The target is a YceI family protein from an Acidimicrobiia bacterium.

Target sequence: MSEITRYRLSSEQSTVTIVGETSLHPITVNVTPDGWLEAAIEEGNFVPESPLRGEVEIAVIEFRSGNPLVDRETRRRLNSKRYPTIRGDLTEVVALDGPTATVKGTITFLGREVELEGDISLIDDGASTCHLAGSGQMDVQWWGLEPPTLLVLKMEPVVTVSIDLHFEPVEEL

Starting minibinder sequence: LELVKKMIDLFREFVEDVDDDGKDFLKFAREQLEDLRRKGDEELFEEFEEAYREVKRLYRERNR

All structures and binding changes described here are computational predictions, not laboratory observations.

Good or bad for binding: tyrosine in place of the binder's Phe14 and Phe48, with glutamine in place of Glu31?

Result: Neither, by prediction. The binder cannot be placed reliably on the target before or after, so contacts offer no explanation. The starting sequence remains the template, the best design so far, from which each mutant is made.

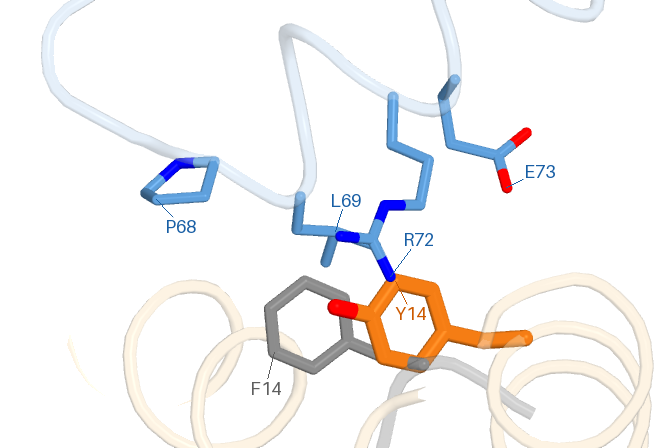
Tyrosine (orange) in place of Phe14 (gray), with target residues Pro68, Leu69, Arg72 and Glu73 (blue). Each close-up shows one of several predicted models, with close polar atoms joined by dashes; only those that persist from model to model count as bonds in the text.

True or false: arginine in place of the binder's Asp41 weakens binding?

Result: False; predicted binding barely shifts. The mutation reverses a charge in a loop, but the arginine finds no lasting partner on the target. The template stays.

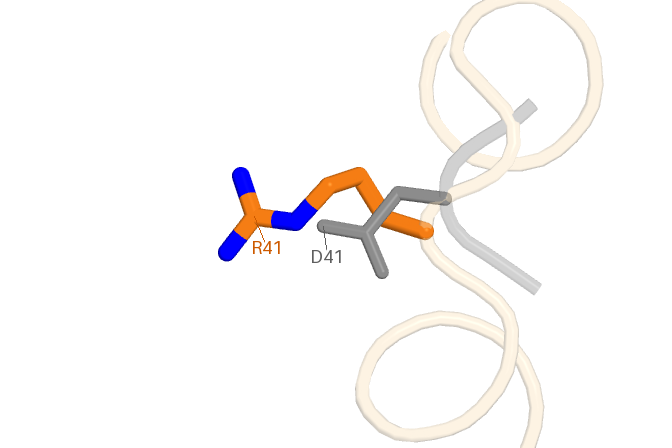
Arginine in place of Asp41, with no target residue near enough to draw.

Evaluate serine in place of the binder's Asp24: better binder, worse binder, or equivalent?

Result: Better binder, as modelled. The design now has a definite position, with Ser24 in helix 2 making a backbone hydrogen bond to the target's Asn67 and resting against its Pro68. A small, neutral side chain may be easier to hold there than a carboxylate, which prefers water. This mutant becomes the template.

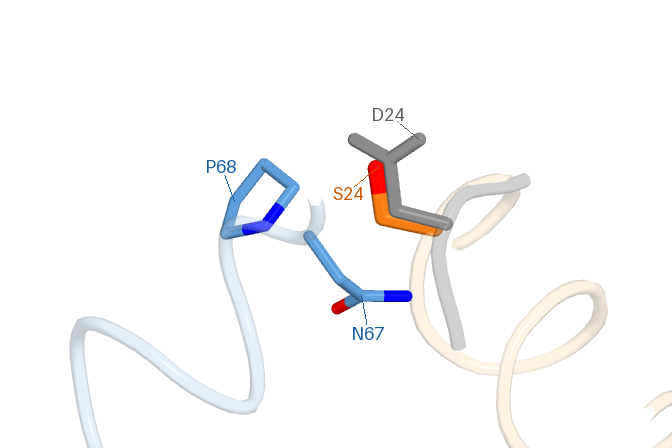
Serine in place of Asp24, beside target residues Asn67 and Pro68.

How should a mutant with methionine in place of Gln32 and threonine in place of Phe48 rank against the template?

Result: Above it in predicted binding. In helix 2, Gln32 lies against the target's Leu24, Leu151 and Leu153 and hydrogen-bonds to its backbone at Leu150 and Val152. Met32 gives up those bonds and touches the target's Leu24, Leu151 and Val152, greasy neighbors that plausibly suit it. In helix 3, Phe48 contacts the target's Leu151 and Val152, whereas threonine only grazes Val152.

Elsewhere, the binder's Leu10 reaches the target's Leu69, and the binder's Glu13 loses a salt bridge to the target's Arg76. Neither mutation can be credited alone, and both are carried forward.

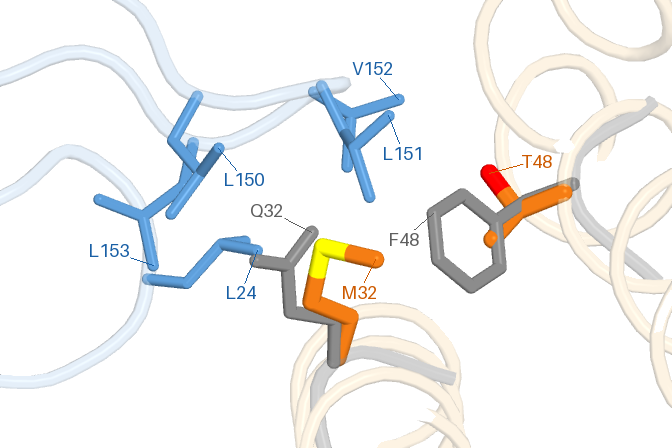
Methionine in place of Gln32 and threonine in place of Phe48, with target residues Leu24 and Leu150 to Leu153.

What happens to binding with phenylalanine in place of the binder's Leu10, isoleucine in place of Phe25 and tryptophan in place of Met32?

Result: Predicted binding becomes far weaker. In the template, Leu10 and Phe25 both meet the target's Leu69, while Leu10 and Met32 meet its Leu151. The mutant has no dependable placement and is dropped. All three replacements are hydrophobic, which suggests that size and shape also matter.

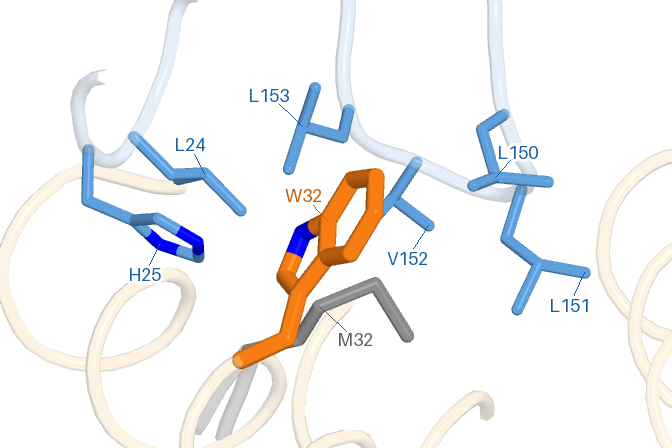
Tryptophan in place of Met32, overlaid on the template's pose, near target residues Leu24, His25 and Leu150 to Leu153.

Good or bad for binding: isoleucine in place of the binder's Met32?

Result: Bad, the model predicts. Methionine spans the target's Leu24, Leu151 and Val152, but isoleucine keeps only Leu151, probably because its branched chain is shorter and less adaptable. A new contact between the binder's Phe28 and the target's Asn67 does not compensate. Met32 stays.

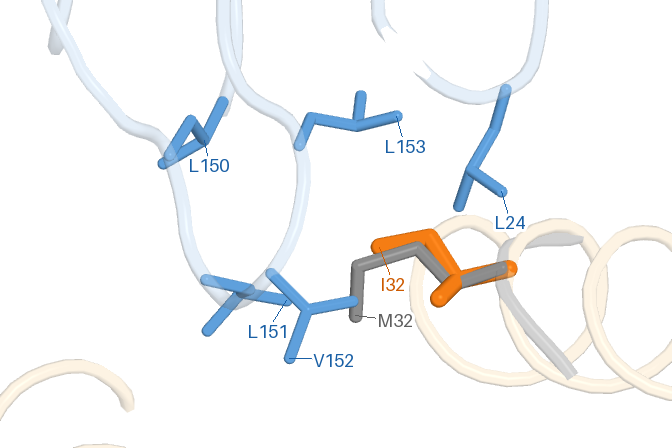
Isoleucine in place of Met32, with target residues Leu24 and Leu150 to Leu153.

True or false: threonine in place of Val18, glutamate in place of Lys23 and methionine in place of Leu26 make a weaker binder?

Result: False, it is predicted to become stronger. Val18, in a loop, leans on the target's Arg72, which threonine only brushes, and the binder's Phe14 now gains contact with that arginine. Positions 23 and 26 in helix 2 have no steady partner before or after. The contacts leave the gain largely unexplained, but all three mutations enter the template.

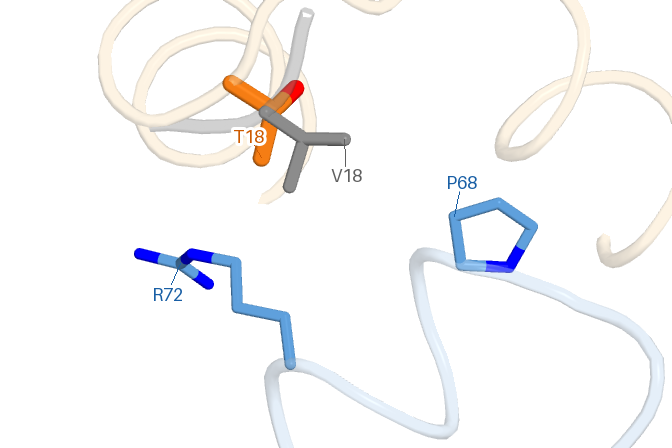
Threonine in place of Val18, near target residues Pro68 and Arg72.

Evaluate glutamate in place of the binder's Asp35: better binder, worse binder, or equivalent?

Result: Worse binder, as computed. Asp35 in helix 2 sits against the target's Leu24 and His25 and hydrogen-bonds to the histidine. Glutamate retains only Leu24, although the binder's Phe28 picks up the target's Leu151. The charge is the same, so the extra methylene probably carries the carboxylate out of position. Asp35 is kept.

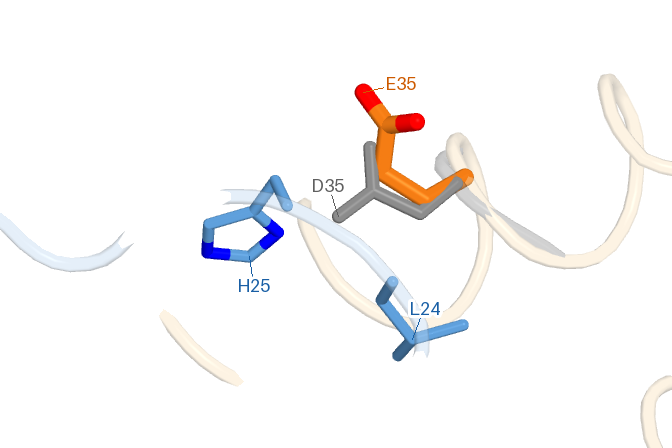
Glutamate in place of Asp35, beside target residues Leu24 and His25.

How should a mutant with glycine in place of Asp19, aspartate in place of Ser24 and leucine in place of Lys39 rank against the template?

Result: Below it in modelled binding. Loop position 19 has no lasting contact either way, and Asp24 keeps serine's contacts with the target's Asn67 and Pro68. In helix 2, Leu39 still touches the target's Leu24 but lacks lysine's hydrogen bond to the target's Ser23 backbone. Restoring Asp24 undoes an earlier gain and is a reasonable suspect, though its effect is not isolated here. The template stands.

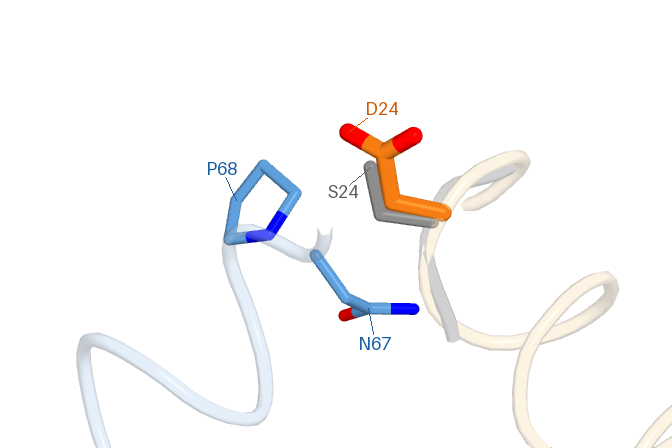
Aspartate in place of Ser24, beside target residues Asn67 and Pro68.

What follows for binding from leucine in place of the binder's Lys6, isoleucine in place of Glu13 and glutamate in place of Phe14?

Result: Binding is predicted to become much weaker. Along the template's helix 1, Lys6 skims the target's Leu151, Glu13 forms salt bridges with its Arg72 and Arg76, and Phe14 covers its Pro68, Leu69 and Arg72. The mutant cannot be positioned with confidence and is set aside. Losing the charge pairing, putting a charge against nonpolar residues, or both could be responsible.

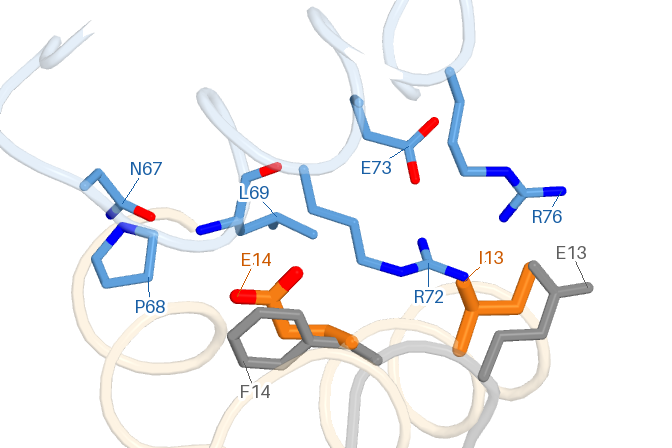
Glutamate in place of Phe14 and isoleucine in place of Glu13, overlaid on the template's pose, near target residues Pro68, Leu69, Arg72 and Arg76.

Good or bad for binding: valine in place of the binder's Asp20 and phenylalanine in place of Met32?

Result: Very bad, by prediction. Asp20, in a loop, hardly reaches the target's Pro68, whereas Met32 lies among its Leu24, Leu151 and Val152. No convincing complex remains. As with tryptophan, a rigid ring may fit poorly at position 32, but neither ring is tested alone. Both mutations are discarded.

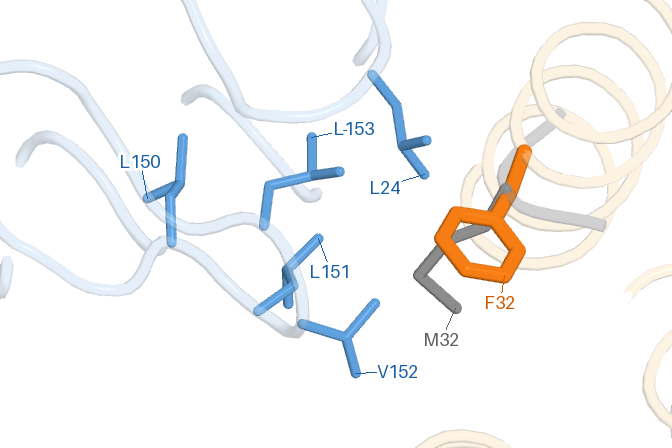
Phenylalanine in place of Met32, with target residues Leu24 and Leu150 to Leu153.

True or false: phenylalanine in place of the binder's Leu10, on its own, weakens binding?

Result: True, predicted binding weakens. From helix 1, leucine touches the target's Leu69 and Leu151. Phenylalanine keeps both and adds the target's Glu73 and Leu150. Touching more residues need not mean fitting better: the ring may crowd the interface or shield the glutamate from water. Leu10 stays.

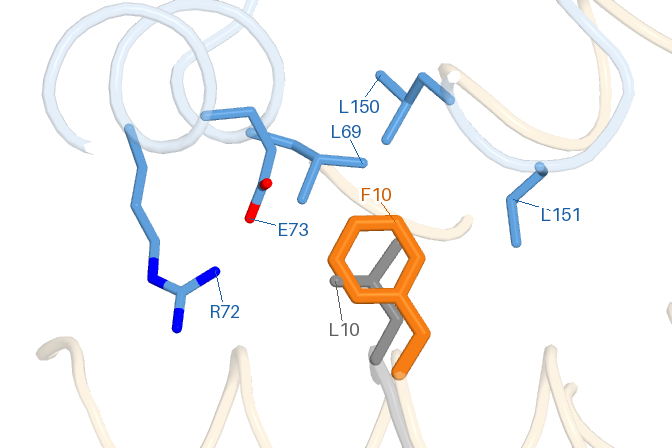
Phenylalanine in place of Leu10, with target residues Leu69, Arg72, Glu73, Leu150 and Leu151.

Evaluate tyrosine in place of the binder's Phe14, lysine in place of Asp17 and aspartate in place of Phe28: better, worse, or equivalent?

Result: A far worse binder in the model. The mutant has no reliable placement and is not kept. Phe28 in helix 2 nestles among the target's Leu69, Val70, Leu150 and Leu153, where burying a carboxylate is likely to be costly. Lysine also puts a positive charge where Asp17 pairs with the target's Arg72, and tyrosine adds a hydroxyl to an interface ring. Their shares cannot be separated.

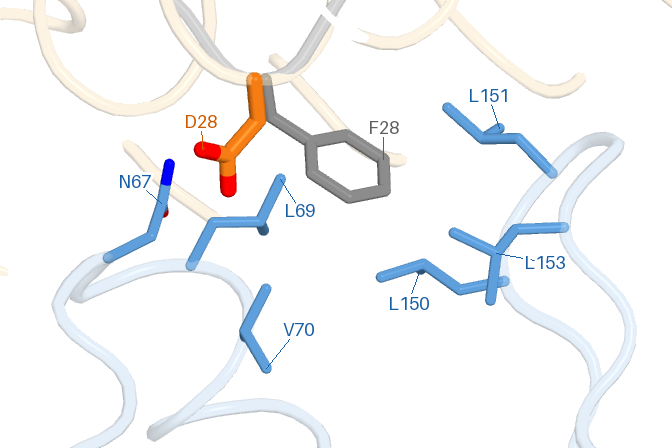
Aspartate in place of Phe28, overlaid on the template's pose, near target residues Leu69, Val70, Leu150 and Leu153.

How should a mutant with methionine in place of Phe14, glycine in place of Ser24 and glutamine in place of Met32 rank against the template?

Result: Far below it in predicted binding. Three interface positions change together, and the binder's position becomes uncertain. Methionine removes the ring that meets the target's Pro68, Leu69 and Arg72, glycine may loosen helix 2, and glutamine returns a polar group to hydrophobic surroundings. Any of these could contribute. The template is unchanged.

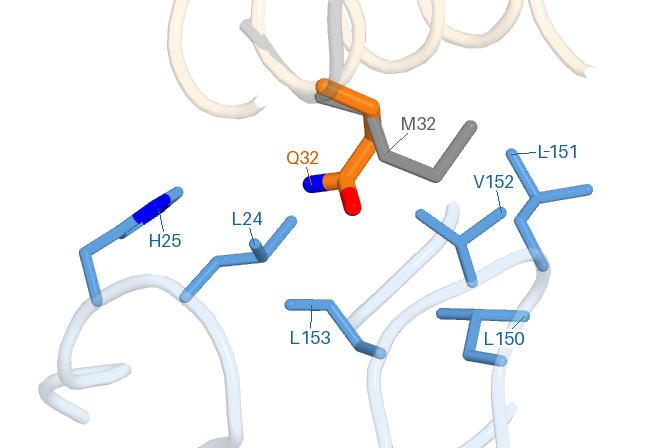
Glutamine in place of Met32, with target residues Leu24, His25 and Leu150 to Leu153.

What consequence does asparagine in place of the binder's Asp17 have for binding?

Result: Essentially none, as computed. The neutral amide in helix 1 loses both the salt bridge and the packing with the target's Arg72, while the binder's Phe28 gains the target's Leu151. The bridge may be worth little, as is common near water, or the new contact may offset it. Asp17 remains.

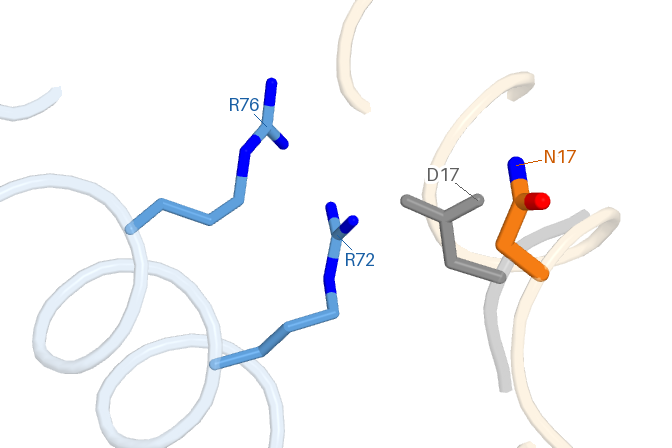
Asparagine in place of Asp17, near target residues Arg72 and Arg76.

Good or bad for binding: valine in place of the binder's Met7, isoleucine in place of Asp20 and glutamate in place of Phe28?

Result: Very bad, the model predicts. No trustworthy arrangement emerges, and the mutant is dropped. Again an acid replaces the ring facing the target's Leu69, Val70, Leu150 and Leu153, making position 28 the likeliest cause. Still, Met7 in helix 1 contacts the target's Leu151 and Asp20 grazes its Pro68, so those mutations may matter too.

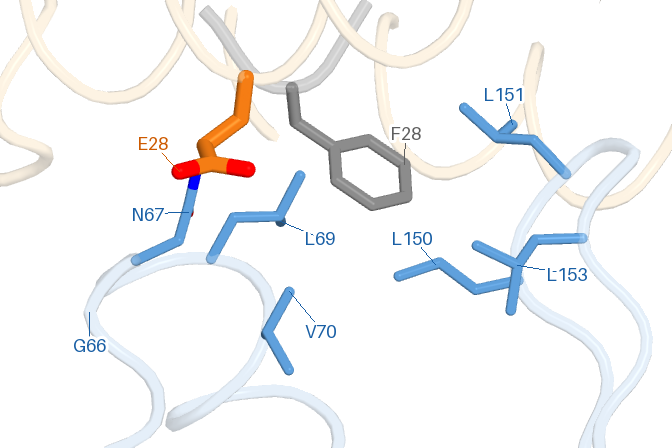
Glutamate in place of Phe28, overlaid on the template's pose, near target residues Leu69, Val70, Leu150 and Leu153.

True or false: glutamine in place of Glu31, leucine in place of Lys39 and lysine in place of Tyr52 make a weaker binder?

Result: False, predicted binding strengthens. In helix 2, Gln31 lightly touches the target's His25, where glutamate has no steady contact. Leu39 gives up the hydrogen bond to the target's Ser23 backbone but stays against its Leu24, plausibly a good nonpolar match. Position 52 in helix 3 has no lasting contact either way. Gln31 and Leu39 each appear in earlier mutants that bring no gain, so the credit belongs to the combination, which is kept.

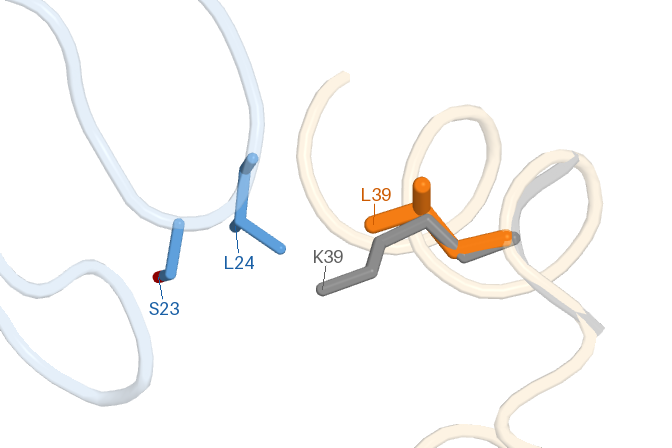
Leucine in place of Lys39, beside target residues Ser23 and Leu24.

This last mutant is the best design overall, with a confidently modelled interface and far better predicted binding than the start.

Final sequence: LELVKKMIDLFREFVEDTDDDGESFMKFARQMLEDLRRLGDEELFEETEEAKREVKRLYRERNR

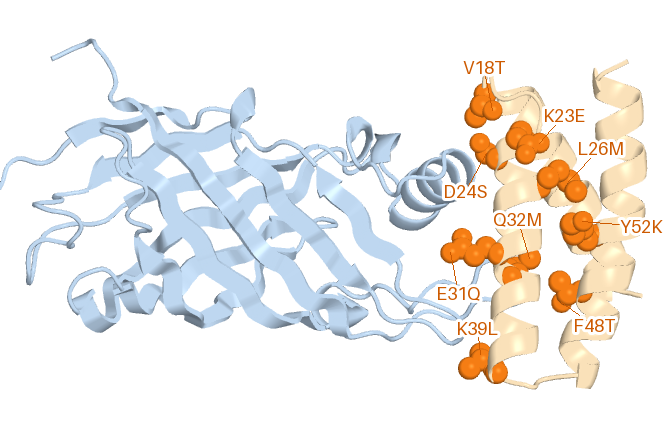
The final complex, with the target pale blue, the binder pale orange and side chains that differ from the start as orange spheres.

What, then, does this target want? The predictions favor well-fitted hydrophobic side chains against its Leu24, its Pro68 to Val70 stretch and its Leu150 to Leu153 loop. The binder supplies rings at Phe14 and Phe28, leucine rather than phenylalanine at position 10, and flexible methionine rather than isoleucine at 32. Its Leu3, Met7, Phe25, Leu36, Leu39 and Leu44 extend that surface.

Among polar residues, they favor serine over aspartate at binder position 24, beside the target's Asn67, and aspartate over glutamate at 35, beside the target's His25. The binder's Arg38 hydrogen-bonds to the target's Leu24 backbone, and the binder's Glu13 and Asp17 pair with the target's Arg72, though the Asp17 bridge appears dispensable. Acids at binder positions 14 and 28 and aromatic rings at 32 look best avoided, although that evidence comes only from mutants with several changes.